Single replacements in an antibody against a response regulator

The target is a response regulator with a CheY-like receiver domain and a winged-helix DNA-binding domain, though this sequence may cover only one domain: MGANGPCTLLLVEDESRLRNLVAQVLKCEGYGVVEAADGREGVERFHDSGPFDLLLVDLNLPVFSGVEVCRQVRASDPDQRIMICSAAILADHERDLSLLGIGHFLTKPYRAEDLLAHIAFELAPRGRELATAPFKTRAL

The starting binder is an antibody Fv: VH: QVQLVQSGAEVKKPGASVKVSCKASGYTFTSHVMHWVRQAPGQGLEWMGRINASRGTTKYAPRLQDRVTMTRDTSTSTVYMELSSLRSEDTAVYYCARNGRHGMEYWGQGTTVTVSS VL: DVVMTQSPLSLPVTLGQPASISCKSSQSIESDILSLFLNWFQQRPGQSPRRLIYEVSNRDSGVPDRFSGSGSGTDFTLKISRVEAEDVGVYYCMQNLLDYSTFGQGTRLEIK

The two are predicted to dock like this:
Amino acid sequence: MGANGPCTLLLVEDESRLRNLVAQVLKCEGYGVVEAADGREGVERFHDSGPFDLLLVDLNLPVFSGVEVCRQVRASDPDQRIMICSAAILADHERDLSLLGIGHFLTKPYRAEDLLAHIAFELAPRGRELATAPFKTRAL
Amino acid sequence: QVQLVQSGAEVKKPGASVKVSCKASGYTFTSHVMHWVRQAPGQGLEWMGRINASRGTTKYAPRLQDRVTMTRDTSTSTVYMELSSLRSEDTAVYYCARNGRHGMEYWGQGTTVTVSS
Amino acid sequence: DVVMTQSPLSLPVTLGQPASISCKSSQSIESDILSLFLNWFQQRPGQSPRRLIYEVSNRDSGVPDRFSGSGSGTDFTLKISRVEAEDVGVYYCMQNLLDYSTFGQGTRLEIK
């Protein structure tokens, strides 16, 4: 457990096999995980089951897109940490997400070790490292 | 019912500080952001800043950044706004307002702060 | 740095007639994503502000249907289809942005 207790994540991913696998990986690492299978559920879980230390949001979601999920989250909590996990990230998506203060992306497909490294980077204390910078490669 | 109850009116001299409180009830305090907005006599609304009740993180209006501090106490569900180095121009009604899903949804009753010699 | 400009600043209206208030954002918004952070508030004499409209066009609970909001991009409008005596007060648009929120100057509505 960390100094402030276990971190809790919201995983918004519509593909059920990937969602189950990713949730397992995260739980085995010691994270609390709440799952959502579409964008509307993602927004409702954010309000009903929070607070969350990090949101993991796929851009391609039914009902609400991942960008719409991020917009609605930002309307309520401008400080919520969000990481985008998606197979394709269009320039229009990056621009819109940048206007929402979201700049941490992980492109599918990814390995579990890369996912965990990206999450650890995003969860690092903001006072020591600014989270608006692009992901830094860890070659250790 | 959501309620935001602010501390009482204050009279201060130039150069002093004032600390206004806003006690929240009727909702989960740590699930929302609180804003502070002031209104000088006969003037419009001026956003001062906001505090995330859960995280304690703040953002302040640039014009006030050097003089304003916002804090919260989660055990009493209370946010505080402190304005230092008071000037006569700081005479205003100070409001707290809770962010809802889509912006400032609920407002406190206002606290009058008068700065005079 | 976003400036919200309202017009008119003073709006005398005959009872029962329509009223229209304009709000323009100085920010060049390259995307529609930020327009949904636009709200309208009413402040009656001696009272705290009250939210009327959120996300450009959605009426808040208890707001009469004579109030409507519209707009996109940088141009937004609040309309009152038939002004009633209780509508006297000052109306503000506000944009709630990531870095900070910004109010318009206010439009004072009065019955002439």

Binder residues carry H: for the heavy chain or L: for the light chain, and target residues have no prefix. Numbering runs sequentially along each chain rather than following an antibody scheme.

The site has an acidic loop running from Asp77 to Gln80, a helical patch at Glu44 and His47, and a partly greasy surface around Arg71, Ala75 and Leu100. At the start, CDR-H2 meets the loop, CDR-H3 reaches the patch, and the light chain covers much of the greasy surface.

All structures and outcomes here come from computational prediction, not measurement. Each mutant is made from the best design so far, the incumbent, and compared with it.

Mutant 1. H:R101W puts tryptophan in place of a CDR-H3 arginine that forms a salt bridge with Glu44 and rests against His47. For this binder, the replacement is predicted to hinder binding severely, so the arginine stays. The mutant has no reliable pose from which to read contacts. A likely cause is that a bulky, neutral ring cannot supply the charge that paired with Glu44.

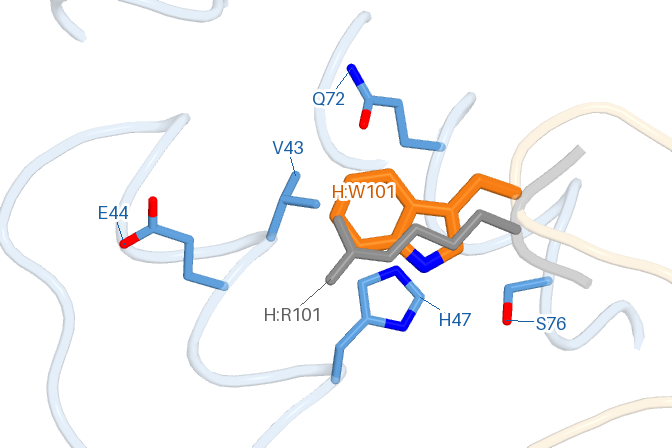
H:R101W near target Glu44, His47 and Gln72, with the old side chain gray, the new one orange and target residues blue. Dashes in these pictures mark polar contacts in a single prediction; the discussion ignores those that don't recur across predictions.

Mutant 2. L:S31K swaps a CDR-L1 serine, which hydrogen-bonds to Asp96, for lysine. Judged against the incumbent, this mutant's predicted hold on the target is looser, and it is set aside. Its placement on the target is uncertain. A positive charge might seem a natural partner for aspartate, but lysine may be too long for a spot that suits a short hydroxyl.

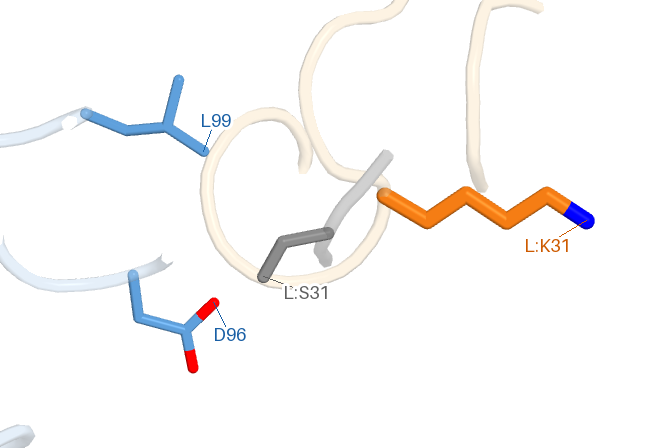
L:S31K beside target Asp96 and Leu99.

Mutant 3. L:L34I turns a CDR-L1 leucine that only grazes Leu99 into its isomer. Carrying it, the binder is improved in predicted binding and becomes the incumbent. L:Ile34 now packs against Leu99 while L:Ile33 gives up that contact, and H:Arg101 gains a salt bridge to Asp48. The benefit may come from how this particular design settles as a whole, more than from isoleucine itself.

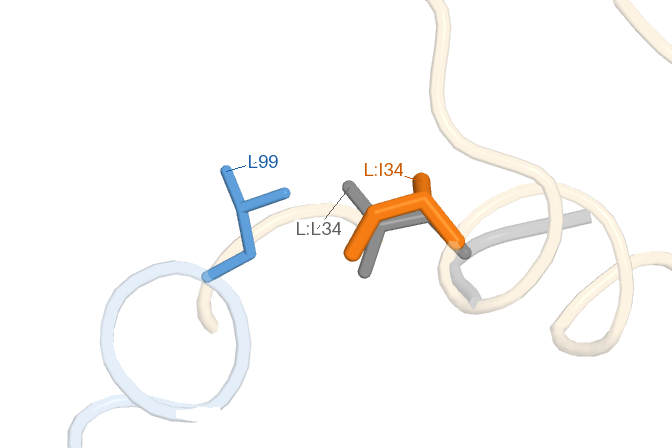
L:L34I beside target Leu99.

Mutant 4. L:S31G removes the side chain of the CDR-L1 serine, which in this incumbent just brushes Asp96 and Leu99. In the model, the replacement appears to leave the binder far worse at binding, and serine is kept. No dependable pose emerges. Such light contacts hardly explain so large a loss, but glycine's flexibility could unsettle the loop that carries several packing residues.

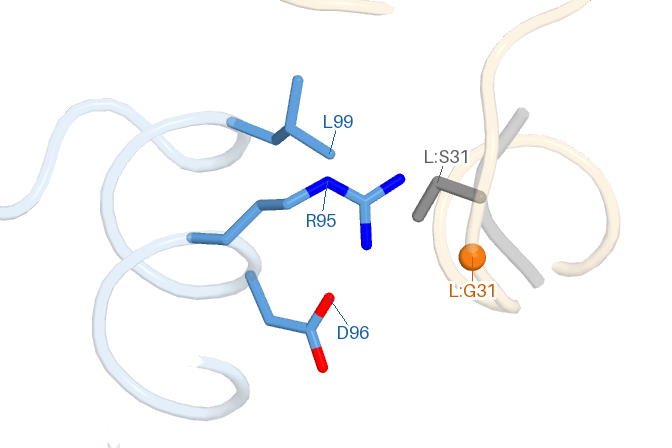
L:S31G with target Arg95, Asp96 and Leu99.

Mutant 5. H:R101Y substitutes tyrosine for the arginine that now pairs with both Glu44 and Asp48 and lies against His47. Engineered into the incumbent, it is expected to loosen binding greatly, so it is dropped. The complex cannot be modelled with confidence. Tyrosine offers a hydroxyl, but like tryptophan it is neutral, which suggests that this acidic patch needs a positive partner.

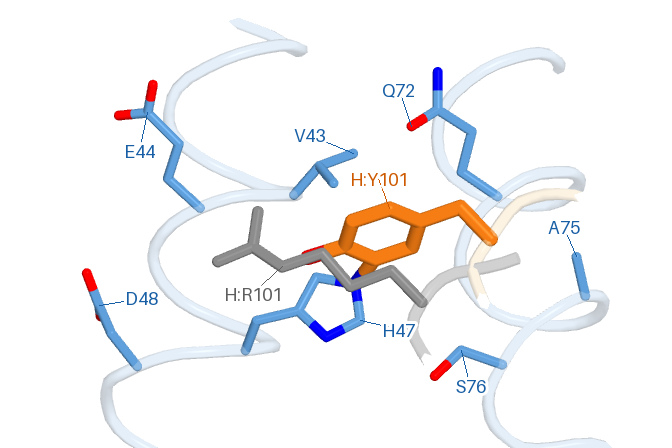
H:R101Y among target residues including Glu44, His47 and Asp48.

Mutant 6. L:F37I places isoleucine where a CDR-L1 phenylalanine nestles among Arg71, Arg74, Ala75 and Leu100. The prediction puts this mutant below the incumbent, which stands. L:Ile37 makes no consistent contact with the target, and the heavy chain loses both the H:Asn99 hydrogen bond to the Ser76 backbone and the H:Arg101 bridge to Asp48. The broad ring probably spans a surface that the shorter, branched side chain cannot reach.

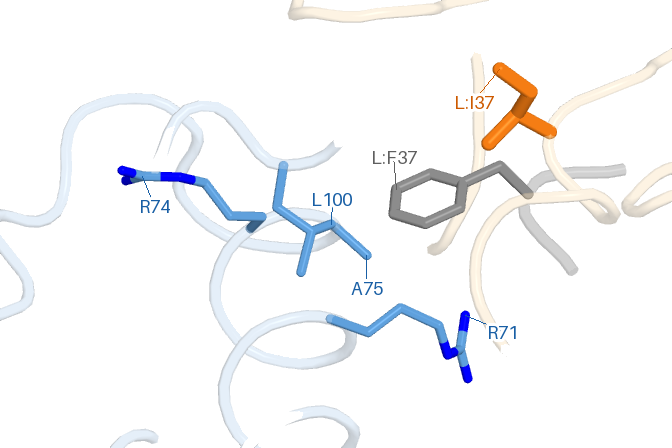
L:F37I with target Arg71, Arg74, Ala75 and Leu100.

Mutant 7. H:R50F brings phenylalanine to CDR-H2, replacing an arginine that leans on Pro78 and forms a salt bridge with Asp79. For this binder, the change is computed to hinder binding badly, and it is not kept. No trustworthy pose is available. A ring could in principle pack against proline, so the missing charge opposite Asp79 is a plausible cause.

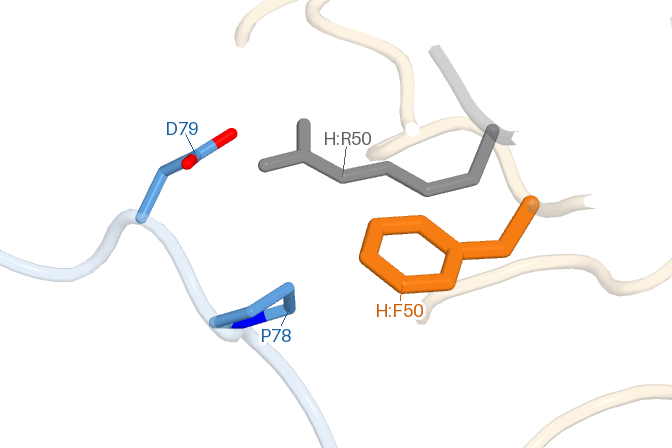
H:R50F beside target Pro78 and Asp79.

Mutant 8. L:L36K exchanges a CDR-L1 leucine lying against Arg71 for lysine. Judged against the incumbent, its modelled hold is firmer, and the replacement is carried forward. L:Lys36 still packs against Arg71, presumably through the hydrocarbon part of its side chain. The contacts do not explain the gain, especially as both residues are positively charged.

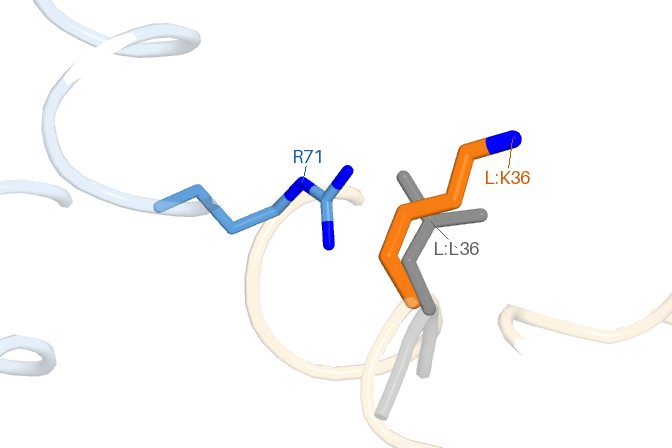
L:L36K beside target Arg71.

Mutant 9. L:S31E puts glutamate in place of the CDR-L1 serine, which is again hydrogen-bonded to Asp96. Carrying it, the binder is heavily impaired in predicted binding, so the incumbent remains. L:Glu31 forms a salt bridge with Arg95 but also sits close to the negative Asp96, while H:Asn99 takes over from H:Gly103 in bonding to the Ala75 backbone. Repulsion may outweigh the new bridge. Together with lysine and glycine, this points to a need for a small, neutral, polar side chain.

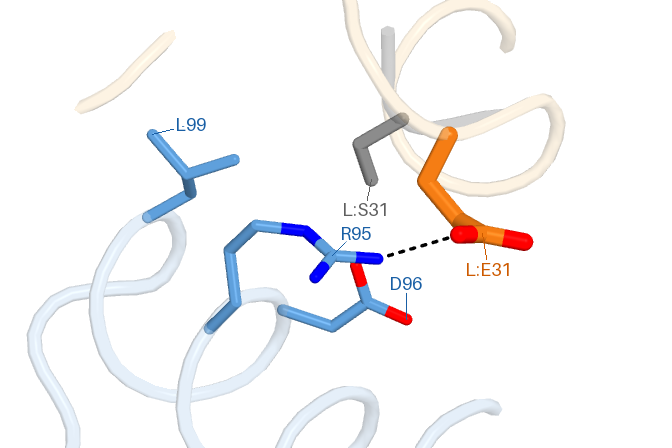
L:S31E with target Arg95, Asp96 and Leu99.

Mutant 10. H:G100Q adds a glutamine side chain to a CDR-H3 glycine in faint contact with Ser76. In the model, this appears to leave the binder much worse at binding, and glycine is retained. The glutamine finds no lasting partner and the binder shifts on the target. H:Arg101 loses its bridges to Glu44 and Asp48, and the H:Asn99 hydrogen bond moves from the backbone of Ser76 to that of Ala75. Glycine's size or backbone freedom probably helps position the neighbouring arginine.

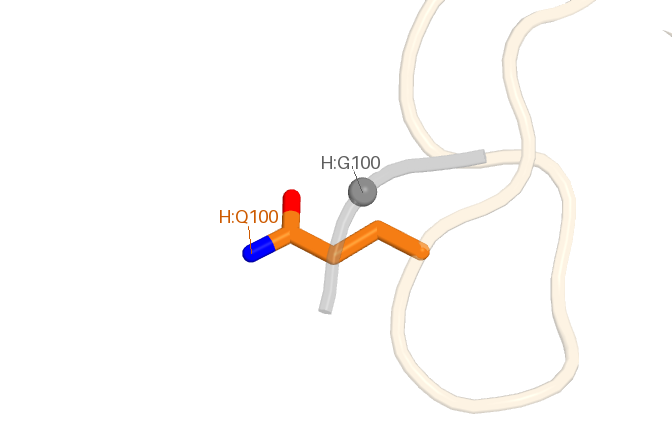
H:G100Q, with the old binder laid onto the new pose and no target residue near enough to draw.

Mutant 11. H:T57I replaces a CDR-H2 threonine that hydrogen-bonds to Asp79 with isoleucine. Built into the incumbent, it is predicted to tighten binding, and this mutant takes over. H:Ile57 packs against Asp79. New hydrogen bonds join H:Ser31 to the Ser76 backbone, H:Arg55 to the Phe52 backbone, and the H:Gly100 backbone to Ser76, although H:Val33 stops packing against Pro78. The hydroxyl may be dispensable because H:Arg50 and H:Asn52 already give Asp79 polar partners.

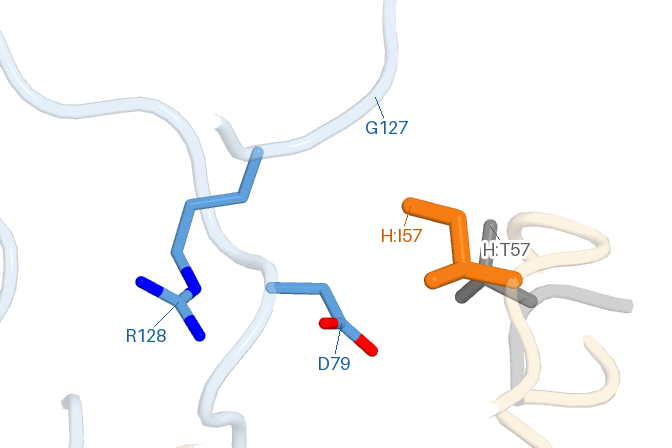
H:T57I with target Asp79, Gly127 and Arg128.

Mutant 12. H:T30H introduces histidine at a CDR-H1 threonine that rests on His47. The prediction places it about level with the incumbent, so threonine stays. H:His30 lies against Pro51 instead, and H:Arg101 loses its bridge to Glu44. The new contact may roughly offset those given up.

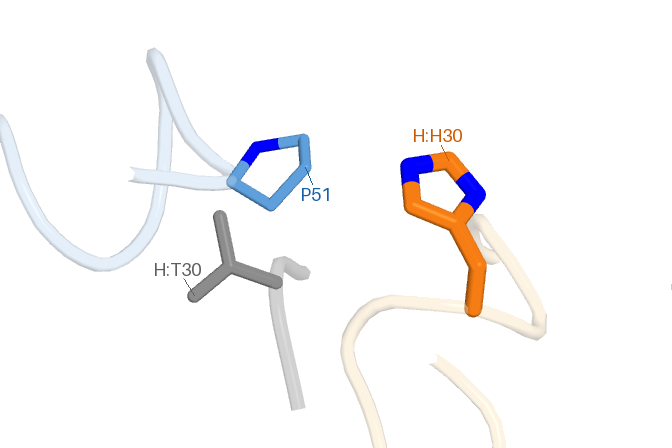
H:T30H beside target Pro51, with the old binder laid onto the new pose.

Mutant 13. H:R101P puts proline in place of the arginine that bridges to Glu44 and Asp48 and touches His47. For this binder, the replacement is predicted to hinder binding sharply, and it is discarded. Proline only skims His47, Gln72, Ala75 and Ser76. H:Ser31 and H:Gly100 lose their hydrogen bonds to Ser76, L:Phe37 comes off Ala75, and the charge of L:Lys36 sits close to that of Arg71. As with the aromatic replacements, lost charge is a likely cause, and proline may also distort the loop.

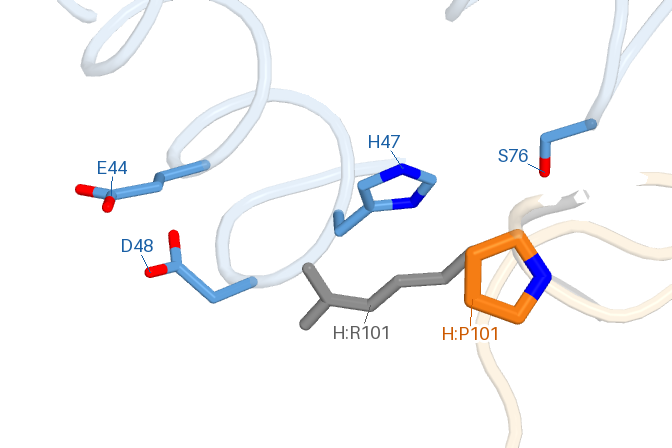
H:R101P with target Glu44, His47, Asp48 and Ser76.

Mutant 14. L:I34L returns leucine to the position where isoleucine packs against Leu99. Judged against the incumbent, its predicted hold is neither noticeably firmer nor looser, and isoleucine is kept. L:Leu34 now packs against Leu99 too, and L:Ile33 regains that contact. Isoleucine's earlier advantage therefore seems to depend on the rest of the design.

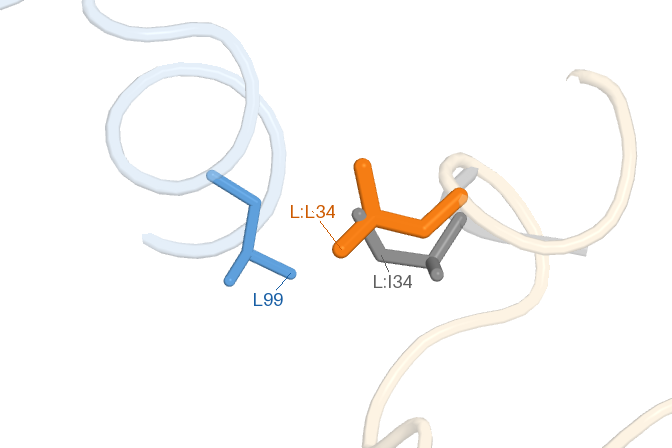
L:I34L beside target Leu99.

The best design overall is mutant 11, which carries L:L34I+L:L36K+H:T57I. Its interface is modelled with confidence, and its predicted binding is far better than that of the start.

Its sequence is: VH: QVQLVQSGAEVKKPGASVKVSCKASGYTFTSHVMHWVRQAPGQGLEWMGRINASRGITKYAPRLQDRVTMTRDTSTSTVYMELSSLRSEDTAVYYCARNGRHGMEYWGQGTTVTVSS VL: DVVMTQSPLSLPVTLGQPASISCKSSQSIESDIISKFLNWFQQRPGQSPRRLIYEVSNRDSGVPDRFSGSGSGTDFTLKISRVEAEDVGVYYCMQNLLDYSTFGQGTRLEIK

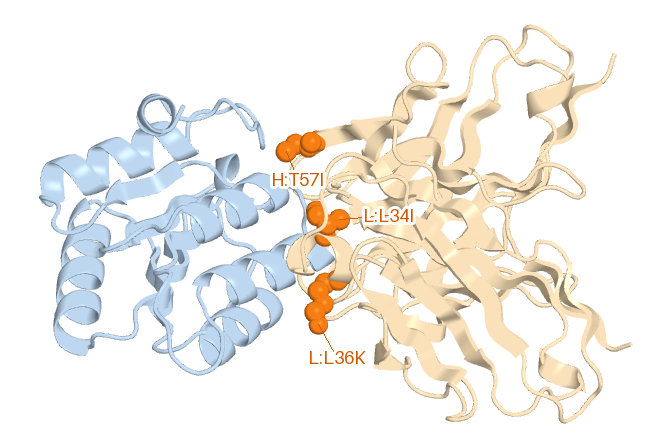
The whole final complex, with the target pale blue, the binder pale orange and side chains that differ from the start as orange spheres.

So what does this target want from a binder? The predictions favor arginine opposite its acidic patches, with H:Arg101 facing Glu44 and Asp48 and H:Arg50 facing Asp79. H:Asn52 and H:Arg55 add polar contacts around the acidic loop, though neither was varied. On the greasy surface, the predictions favor an aromatic ring at L:Phe37. They also prefer two small residues, the glycine at H:Gly100 and the serine at L:Ser31, near Asp96.

Other positions allow more choice. Isoleucine is favored over threonine at H:57 and lysine over leucine at L:36, while in the final background leucine serves about as well as isoleucine at L:34, and histidine as threonine at H:30. The changes to avoid, by these predictions, are neutral rings in place of H:Arg101 or H:Arg50, a long side chain at H:100, a smaller branched one at L:37, and either glycine or a long, charged residue at L:31.